# Fitting a helical minibinder to an HxlR-type protein

A protein surface that mixes hydrocarbon with charge poses two problems at once. A partner must fit closely over the nonpolar side chains, and it must compensate any polar group that it strips of water. The surface here belongs to an HTH hxlR-type domain-containing protein, and the partner is a 68-residue minibinder. All structures and effects on binding are computed, not measured.

Target sequence: MKSGPIDPLVCPISYTVSIVRGKWQWVILWLLYTEKVQRYGELKKRLPTISHKMLSQQLSSLEQEELIHREEYPQIPPKVEYSLTEKGKTMIPVLEIMAEWGRRYSSQA

Starting binder: SNAETLEEAATLMLQAMRIPELREENEKKAEEIIENTEDPSNRSFLEMLFGMYRAIVKDMDAEEAANQ

Structure prediction before any mutation:
């Protein structure tokens, strides 16, 4: 809008980036879409290069944004599962377009 | 809401990607949603997503023509 320094809070790209931050959150959302309900260890196995600290931080952030749901079951040992919320499911059409774009234009293809 | 607008426009694009007969109508509707999106961040993201969509369908059409 105005010339001058860009305020990250008003930059058009910042909104989506601030809600879904970095490749890990996008990939986690994709896994919960394609694999449905996942336990922490299952996510870690699918993402071997993410640190445990980073994975925990990403899951907490997604839960705070209400994009994923964390369910704890009272059993021994305790079972914790992650799934998309209804708000998280609104990202599915976006995820599909981005995934197709990545499949076609990724330098790693 | 912002989430509903994003979902609606992305759904139109995805349907048109998969069903070529819907492209003219759905692209028009998606462009109207983008133009009417007041929030600059949402509009910019939707414009980027539409660009991704357009690149994909352009290549799909080229692939089909090459296979004819």
């Amino acid at each position: 809008m105005k010339s001058g320094p860009i305020d990250p809070l008003v930059c058009p790209i910042s909104y989506t980036v601030s809600i879904v931050r970095g490749k890990w959150q996008w990939v986690i959302l994709w896994l919960l879409y394609t694999e449905k309900v996942q336990r922490y260890g299952e996510l870690k196995k699918r993402l071997p290069t993410i640190s445990h600290k980073m994975l925990s931080q990403q899951l907490s952030s997604l839960e705070q944004e209400e994009l994923i749901h964390r369910e704890e079951y009272p059993q021994i040992p305790p079972k914790v599962e992650y799934s998309l919320t209804e708000k998280g499911k609104t990202m599915i059409p976006v995820l599909e377009i981005m995934a197709e774009w990545g499949r076609r234009y990724s330098s790693q293809a | 809401s912002n989430a509903e607008t994003l979902e609606e426009a992305a759904t139109l694009m995805l349907q048109a990607m998969r069903i070529p007969e819907l492209r003219e109508e759905n692209e028009k509707k998606a462009e109207e949603i983008i133009e009417n999106t007041e929030d600059p961040s949402n509009r910019s993201f939707l414009e980027m997503l539409f660009g991704m969509y357009r690149a994909i369908v352009k290549d799909m059409d080229a692939e089909e023509a090459a296979n004819q």

The binder's first helix lies along target T90, P93, V94, E96, I97 and E100. Its third helix runs from target Y15 and T16, across V94 and I97, to W101, R104 and Y105. Each mutant is made from the best design so far, the incumbent, and compared with it. All changes are in the binder.

## 1. A3M and L49W

By the model's reckoning, the A3M/L49W mutant is a far weaker binder than the incumbent. Binder A3 only grazes target T90, whereas L49 rests against target V94 and I97. The mutant has no reliable docking. An indole may be too large for the leucine's space, but the paired changes cannot be separated.

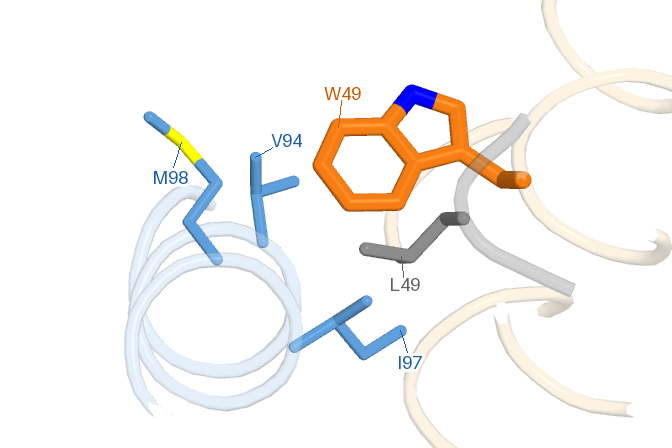
L49W beside target V94, I97 and M98, with the old side chain gray, the new one orange and target residues blue. Throughout, dashed lines are the polar contacts of just the one model drawn; the discussion ignores those that don't recur across predictions.

## 2. M52F

With M52F installed, the binder is predicted to be inferior. The phenyl ring lies against target W101, as methionine does, but binder S41 leaves target Y15 and the backbone hydrogen bond from binder A55 to target Y105 disappears. A rigid ring probably adapts less well than a flexible thioether chain.

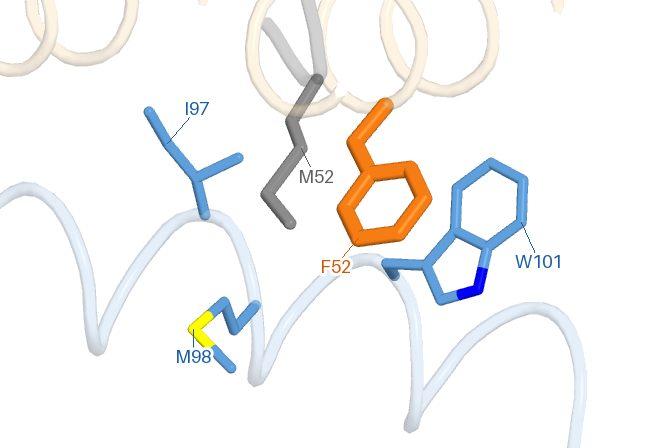
M52F with target I97, M98 and W101.

## 3. E63H

E63H looks, in the prediction, like a step backward. Binder E63 forms a salt bridge with target R104, while histidine finds no lasting partner. Binder D59 takes up the arginine but gives up its hydrogen bond to target Y105. Apparently one carboxylate cannot do the work of two.

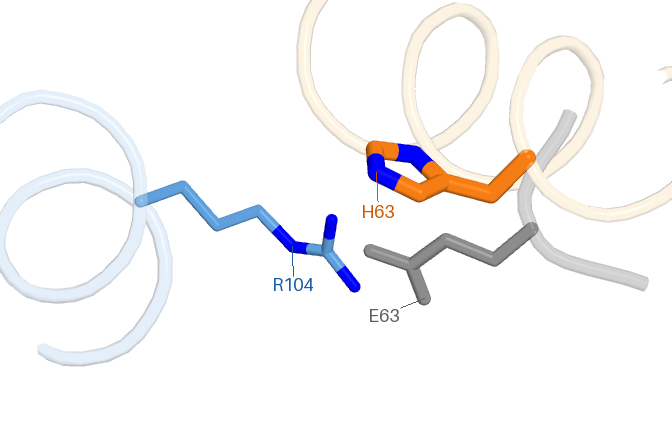
E63H with target R104.

## 4. M52Y

As a result of M52Y, predicted affinity is lost. Tyrosine keeps the contact with target W101, and binder S41 again parts from target Y15. Both rings fall short of methionine, which suggests that their shared shape is the difficulty.

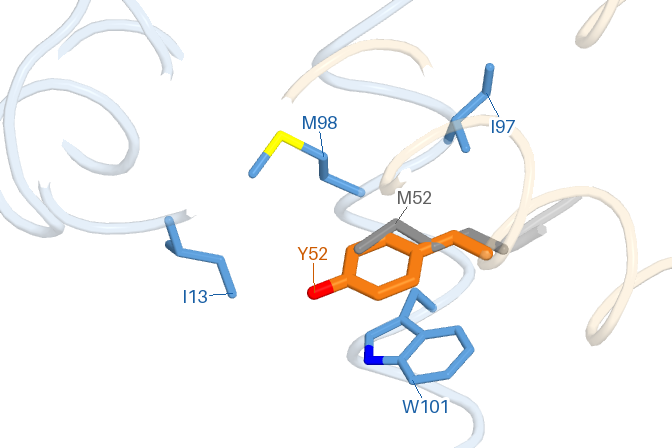
M52Y with target I13, I97, M98 and W101.

## 5. S41E and A55H

The model rates the S41E/A55H mutant about as good a binder as the incumbent, which stays. Binder residue 41 trades its contact with target Y15 for a faint brush with T16, V17 and S18. H55 leans on target W101 and Y105 but lacks alanine's backbone hydrogen bond to Y105. Gains and losses may cancel.

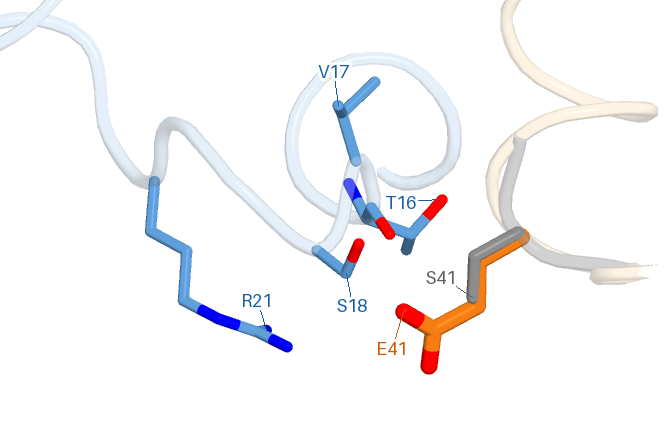
S41E with target T16, V17, S18 and R21, the old binder superimposed on the new pose.

## 6. A55L and D59F

With A55L and D59F installed, the binder is expected to be far inferior. In the incumbent, both positions touch target Y105 and hydrogen-bond to it, A55 through its backbone. The mutant cannot be placed with confidence. Added bulk or the missing carboxylate could be responsible.

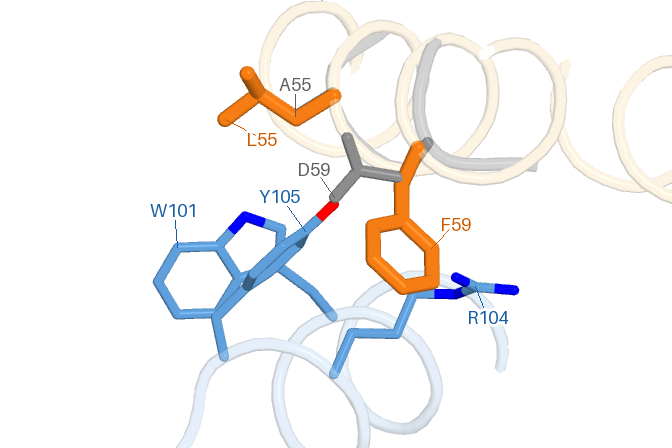
D59F and A55L with target W101, R104 and Y105, the mutant superimposed on the earlier design's pose.

## 7. M17E and I56R

The M17E/I56R mutant looks like a long step backward in the calculation. Binder M17 covers target I97 and E100, and I56 nestles among target E100, W101 and R104. No dependable pose survives. Each change puts a charge in a packing position and near a like charge, so either could be costly.

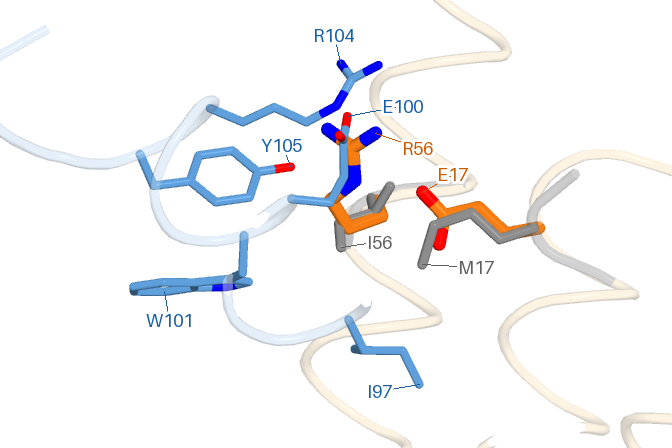
I56R and M17E with target I97, E100, W101, R104 and Y105, the mutant overlaid on the earlier design's pose.

## 8. L49K

L49K brings a large loss of predicted affinity. Leucine's fit against target V94 and I97 gives way to an uncertain docking. This lone change shows how sensitive the position is, probably because these hydrocarbon neighbours offer an ammonium group nothing in exchange for its water.

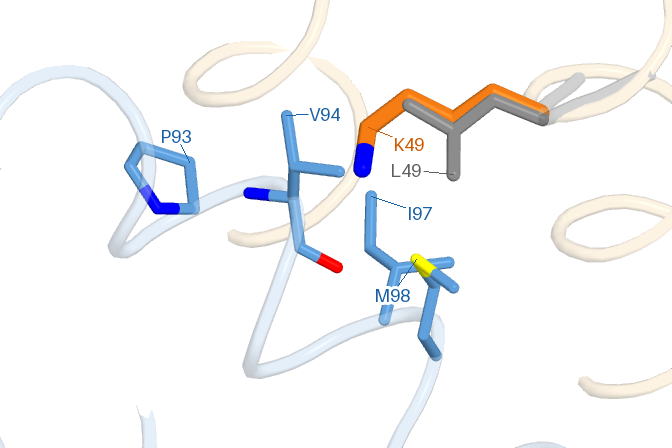
L49K with target P93, V94, I97 and M98, the mutant overlaid on the earlier design's pose.

## 9. S41H

By the model's reckoning, S41H binds about as well as the incumbent and does not replace it. Serine's contact with target Y15 gives way to a glancing approach to target S18. The Y15 contact thus seems dispensable, and its loss is unlikely to explain the results at binder position 52.

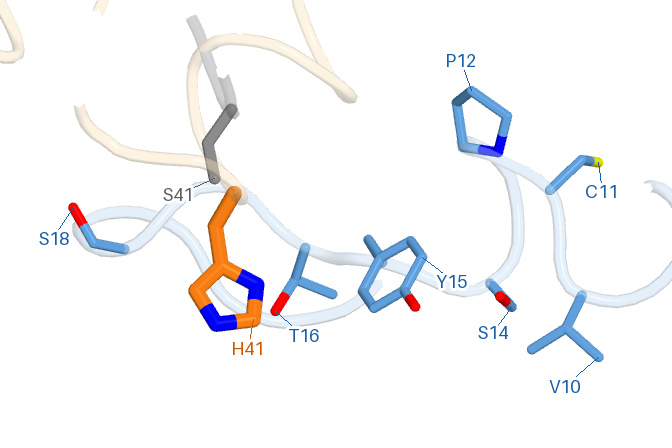
S41H with target V10, C11, P12, S14, Y15, T16 and S18.

## 10. S41Q and M60Y

Carrying S41Q and M60Y, the binder is predicted to be inferior. Q41 loses target Y15 and finds no stable substitute. Y60 keeps methionine's contact with target R104 and adds a hydrogen bond to target E100, but binder I56 slips off R104. The new bond does not rescue the pair, and neither change can be singled out.

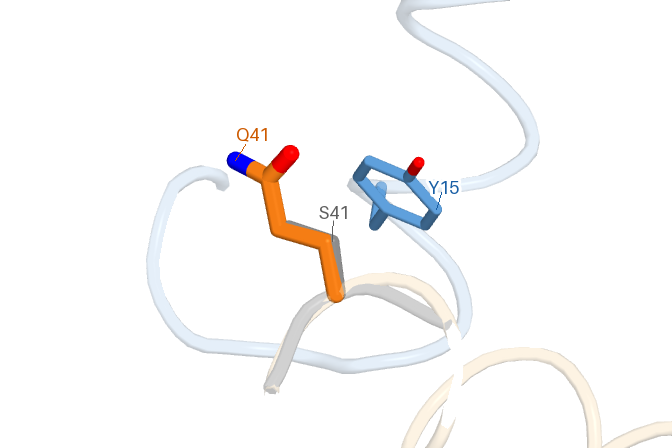
S41Q with target Y15, the old binder superimposed on the new pose.

## 11. S44W and I56V

On the computed evidence, S44W with I56V looks like a setback. Binder S44 scarcely reaches target P12, and tryptophan makes no consistent target contact. V56 retains isoleucine's neighbours, target E100, W101 and R104. Valine may fill the space less fully, but the contacts do not settle the cause.

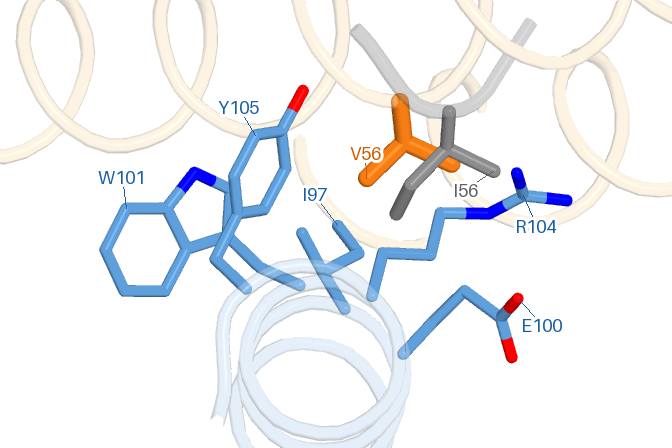
I56V with target I97, E100, W101, R104 and Y105.

## 12. L6K and A55E

As a result of L6K and A55E, predicted affinity is gained, and this mutant becomes the incumbent. Binder L6 only skims target M91 and V94, whereas K6 lies against target W26 and M91, plausibly using its long methylene chain. E55 keeps alanine's contacts with target Y105 and adds a hydrogen bond to target W101, whose indole NH suits a carboxylate.

The pose also shifts. Binder M48 reaches target V20, and M52 reaches target T16 and I19. Binder R18 loses its salt bridge to target E96, S41 leaves target Y15, and M60 loosens from target R104. For now, the credit belongs to the pair.

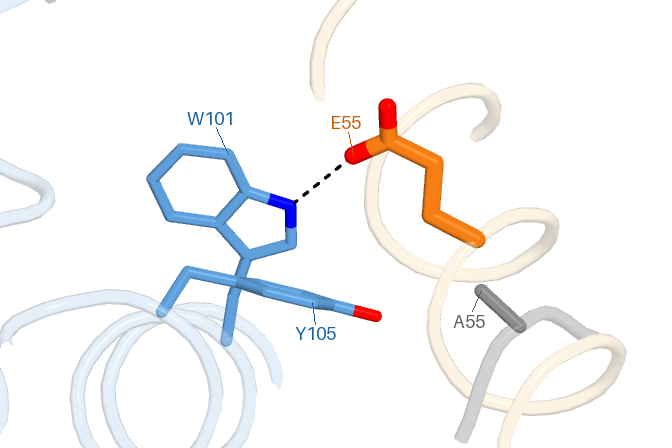
A55E with target W101 and Y105.

## 13. F45V and M60E

The model makes the F45V/M60E mutant a much weaker binder than the incumbent. Binder F45 now sits against target W26 and V94, while M60 hardly meets target R104. The mutant finds no convincing pose. Removing the ring could leave a cavity, although the added glutamate may also contribute.

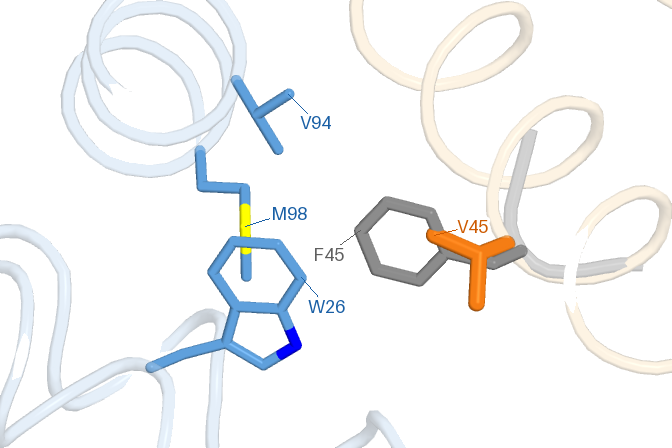
F45V with target W26, V94 and M98, the mutant overlaid on the earlier design's pose.

## 14. E55A

With E55A installed, the binder is expected to be inferior. Alanine keeps the contacts with target Y105 but cannot hydrogen-bond to target W101. Binder K6 also loses target W26, and M52 loses target T16 and I19. This reversion isolates a contribution from E55, which seems to hold the binder in a position that favors distant packing.

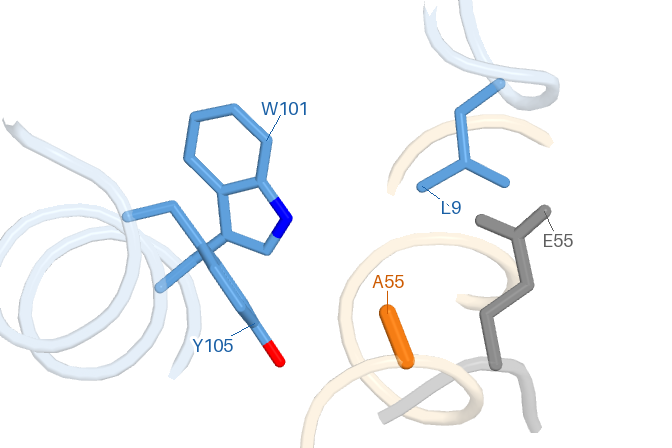
E55A with target L9, W101 and Y105.

## 15. L49Y

L49Y looks, as modelled, like a severe setback. Where leucine fits against target V94 and I97, tyrosine yields no trustworthy complex. Together with lysine and the tryptophan-containing pair, it suggests that the space calls for a compact, nonpolar side chain.

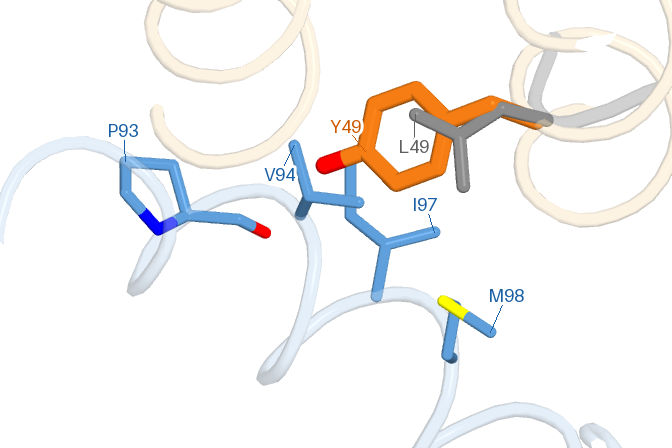
L49Y with target P93, V94, I97 and M98, the mutant overlaid on the earlier design's pose.

## 16. E7D

Predicted affinity falls as a result of E7D. Aspartate still touches target T90, and binder E55 gains packing against target W101. However, binder K6 loses target W26 and M91, and M52 loses target I19. The charge is unchanged, so the shorter side chain may alter how the first helix sits.

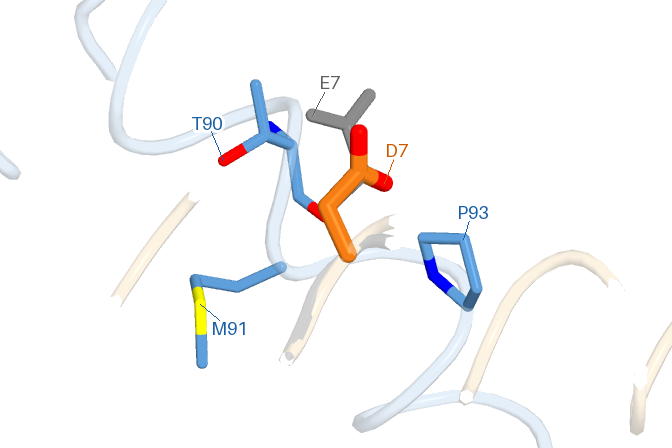
E7D with target T90, M91 and P93.

## 17. Y53F and E55D

By the model's reckoning, the Y53F/E55D mutant is far weaker than the incumbent. Binder Y53 is only at the fringe of target I97, while E55 hydrogen-bonds to target W101 and, through its backbone, to Y105. The mutant's placement is unreliable. Aspartate may fall short of W101, but even alanine permits docking, so reach alone is an incomplete explanation. The lost tyrosine hydroxyl may matter too.

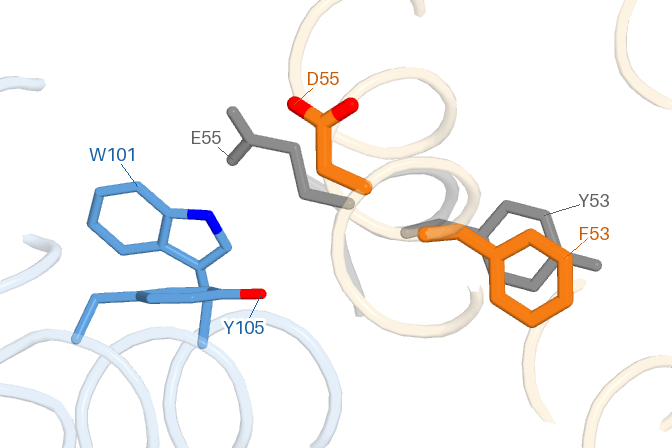
E55D and Y53F with target W101 and Y105, the mutant overlaid on the earlier design's pose.

## 18. A3I

With A3I installed, the binder is predicted to be superior, and it becomes the incumbent. Alanine is marginally in touch with target K87 and M91, whereas isoleucine settles against target L67 and K87. The branched hydrocarbon probably fills spare room beside the leucine and the lysine's aliphatic stem, and no other contact is lost.

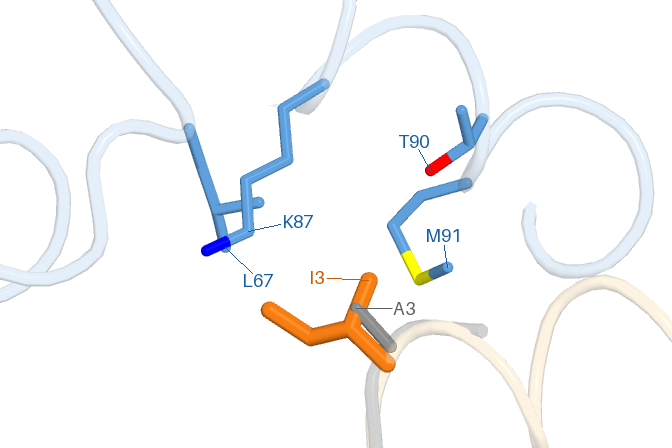
A3I with target L67, K87, T90 and M91.

## 19. E7W

E7W looks like a large step backward in the prediction. Glutamate simply rests on target T90. Tryptophan hydrogen-bonds to it and spreads onto target M91 and V94, while binder E55 gains packing on target W101. Yet binder K6 loses target W26 and M91, as with E7D, and M48 leaves target V20. The indole's local gains appear to come at the expense of the wider fit.

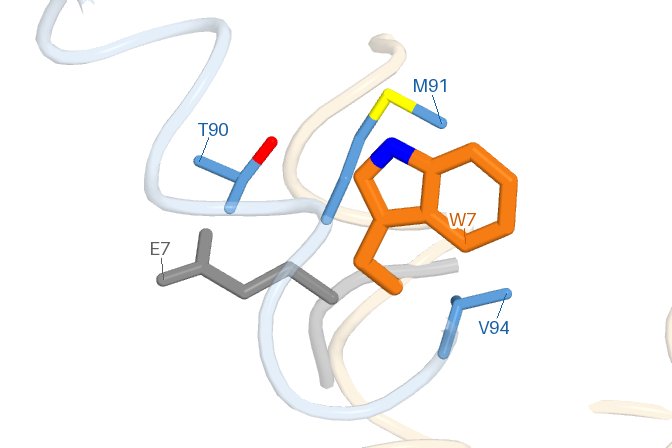
E7W with target T90, M91 and V94, the old binder superimposed on the new pose.

## The resulting design

The best design overall is mutant 18, carrying A3I, L6K and A55E. It is predicted to bind far better than the starting design, with a confidently modelled interface.

Final binder: SNIETKEEAATLMLQAMRIPELREENEKKAEEIIENTEDPSNRSFLEMLFGMYREIVKDMDAEEAANQ

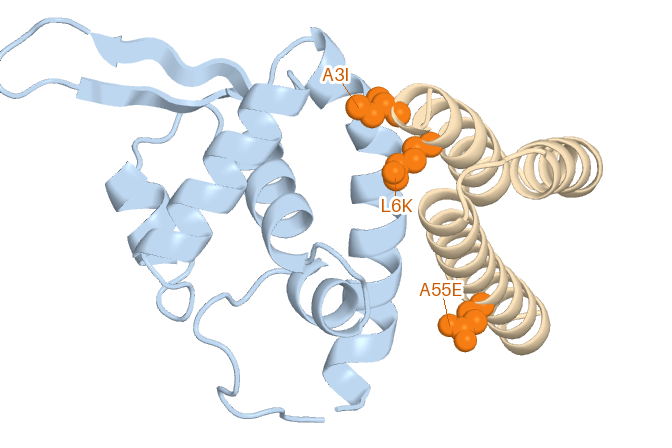
The whole final complex, with the target pale blue, the binder pale orange and side chains that differ from the start as orange spheres.

## What this target wants

The predictions favor a nonpolar centre over target P93, V94 and I97, supplied by binder A10, M13, L14, M17, F45 and L49. Leucine at 49 has the firmest support, since lysine and tyrosine each undo the docking. Flexible methionine is preferred to phenylalanine or tyrosine at 52, against target T16, I19 and W101. The case for keeping M17, F45 and I56 rests on paired changes and is less certain.

At one end of the site, the favored binder has a branched hydrocarbon at 3 against target L67 and K87, lysine at 6 along target W26 and M91, and glutamate at 7 on target T90. At the other end it has carboxylates: E55 for target W101, D59 for target Y105 and E63 for target R104. Binder position 41 appears comparatively tolerant.

The predictions argue against charge or large rings in the centre, against removing the carboxylate at 55 or 63, and against shortening or greatly enlarging the side chain at 7. A new contact is favored only when the fit of the whole interface benefits.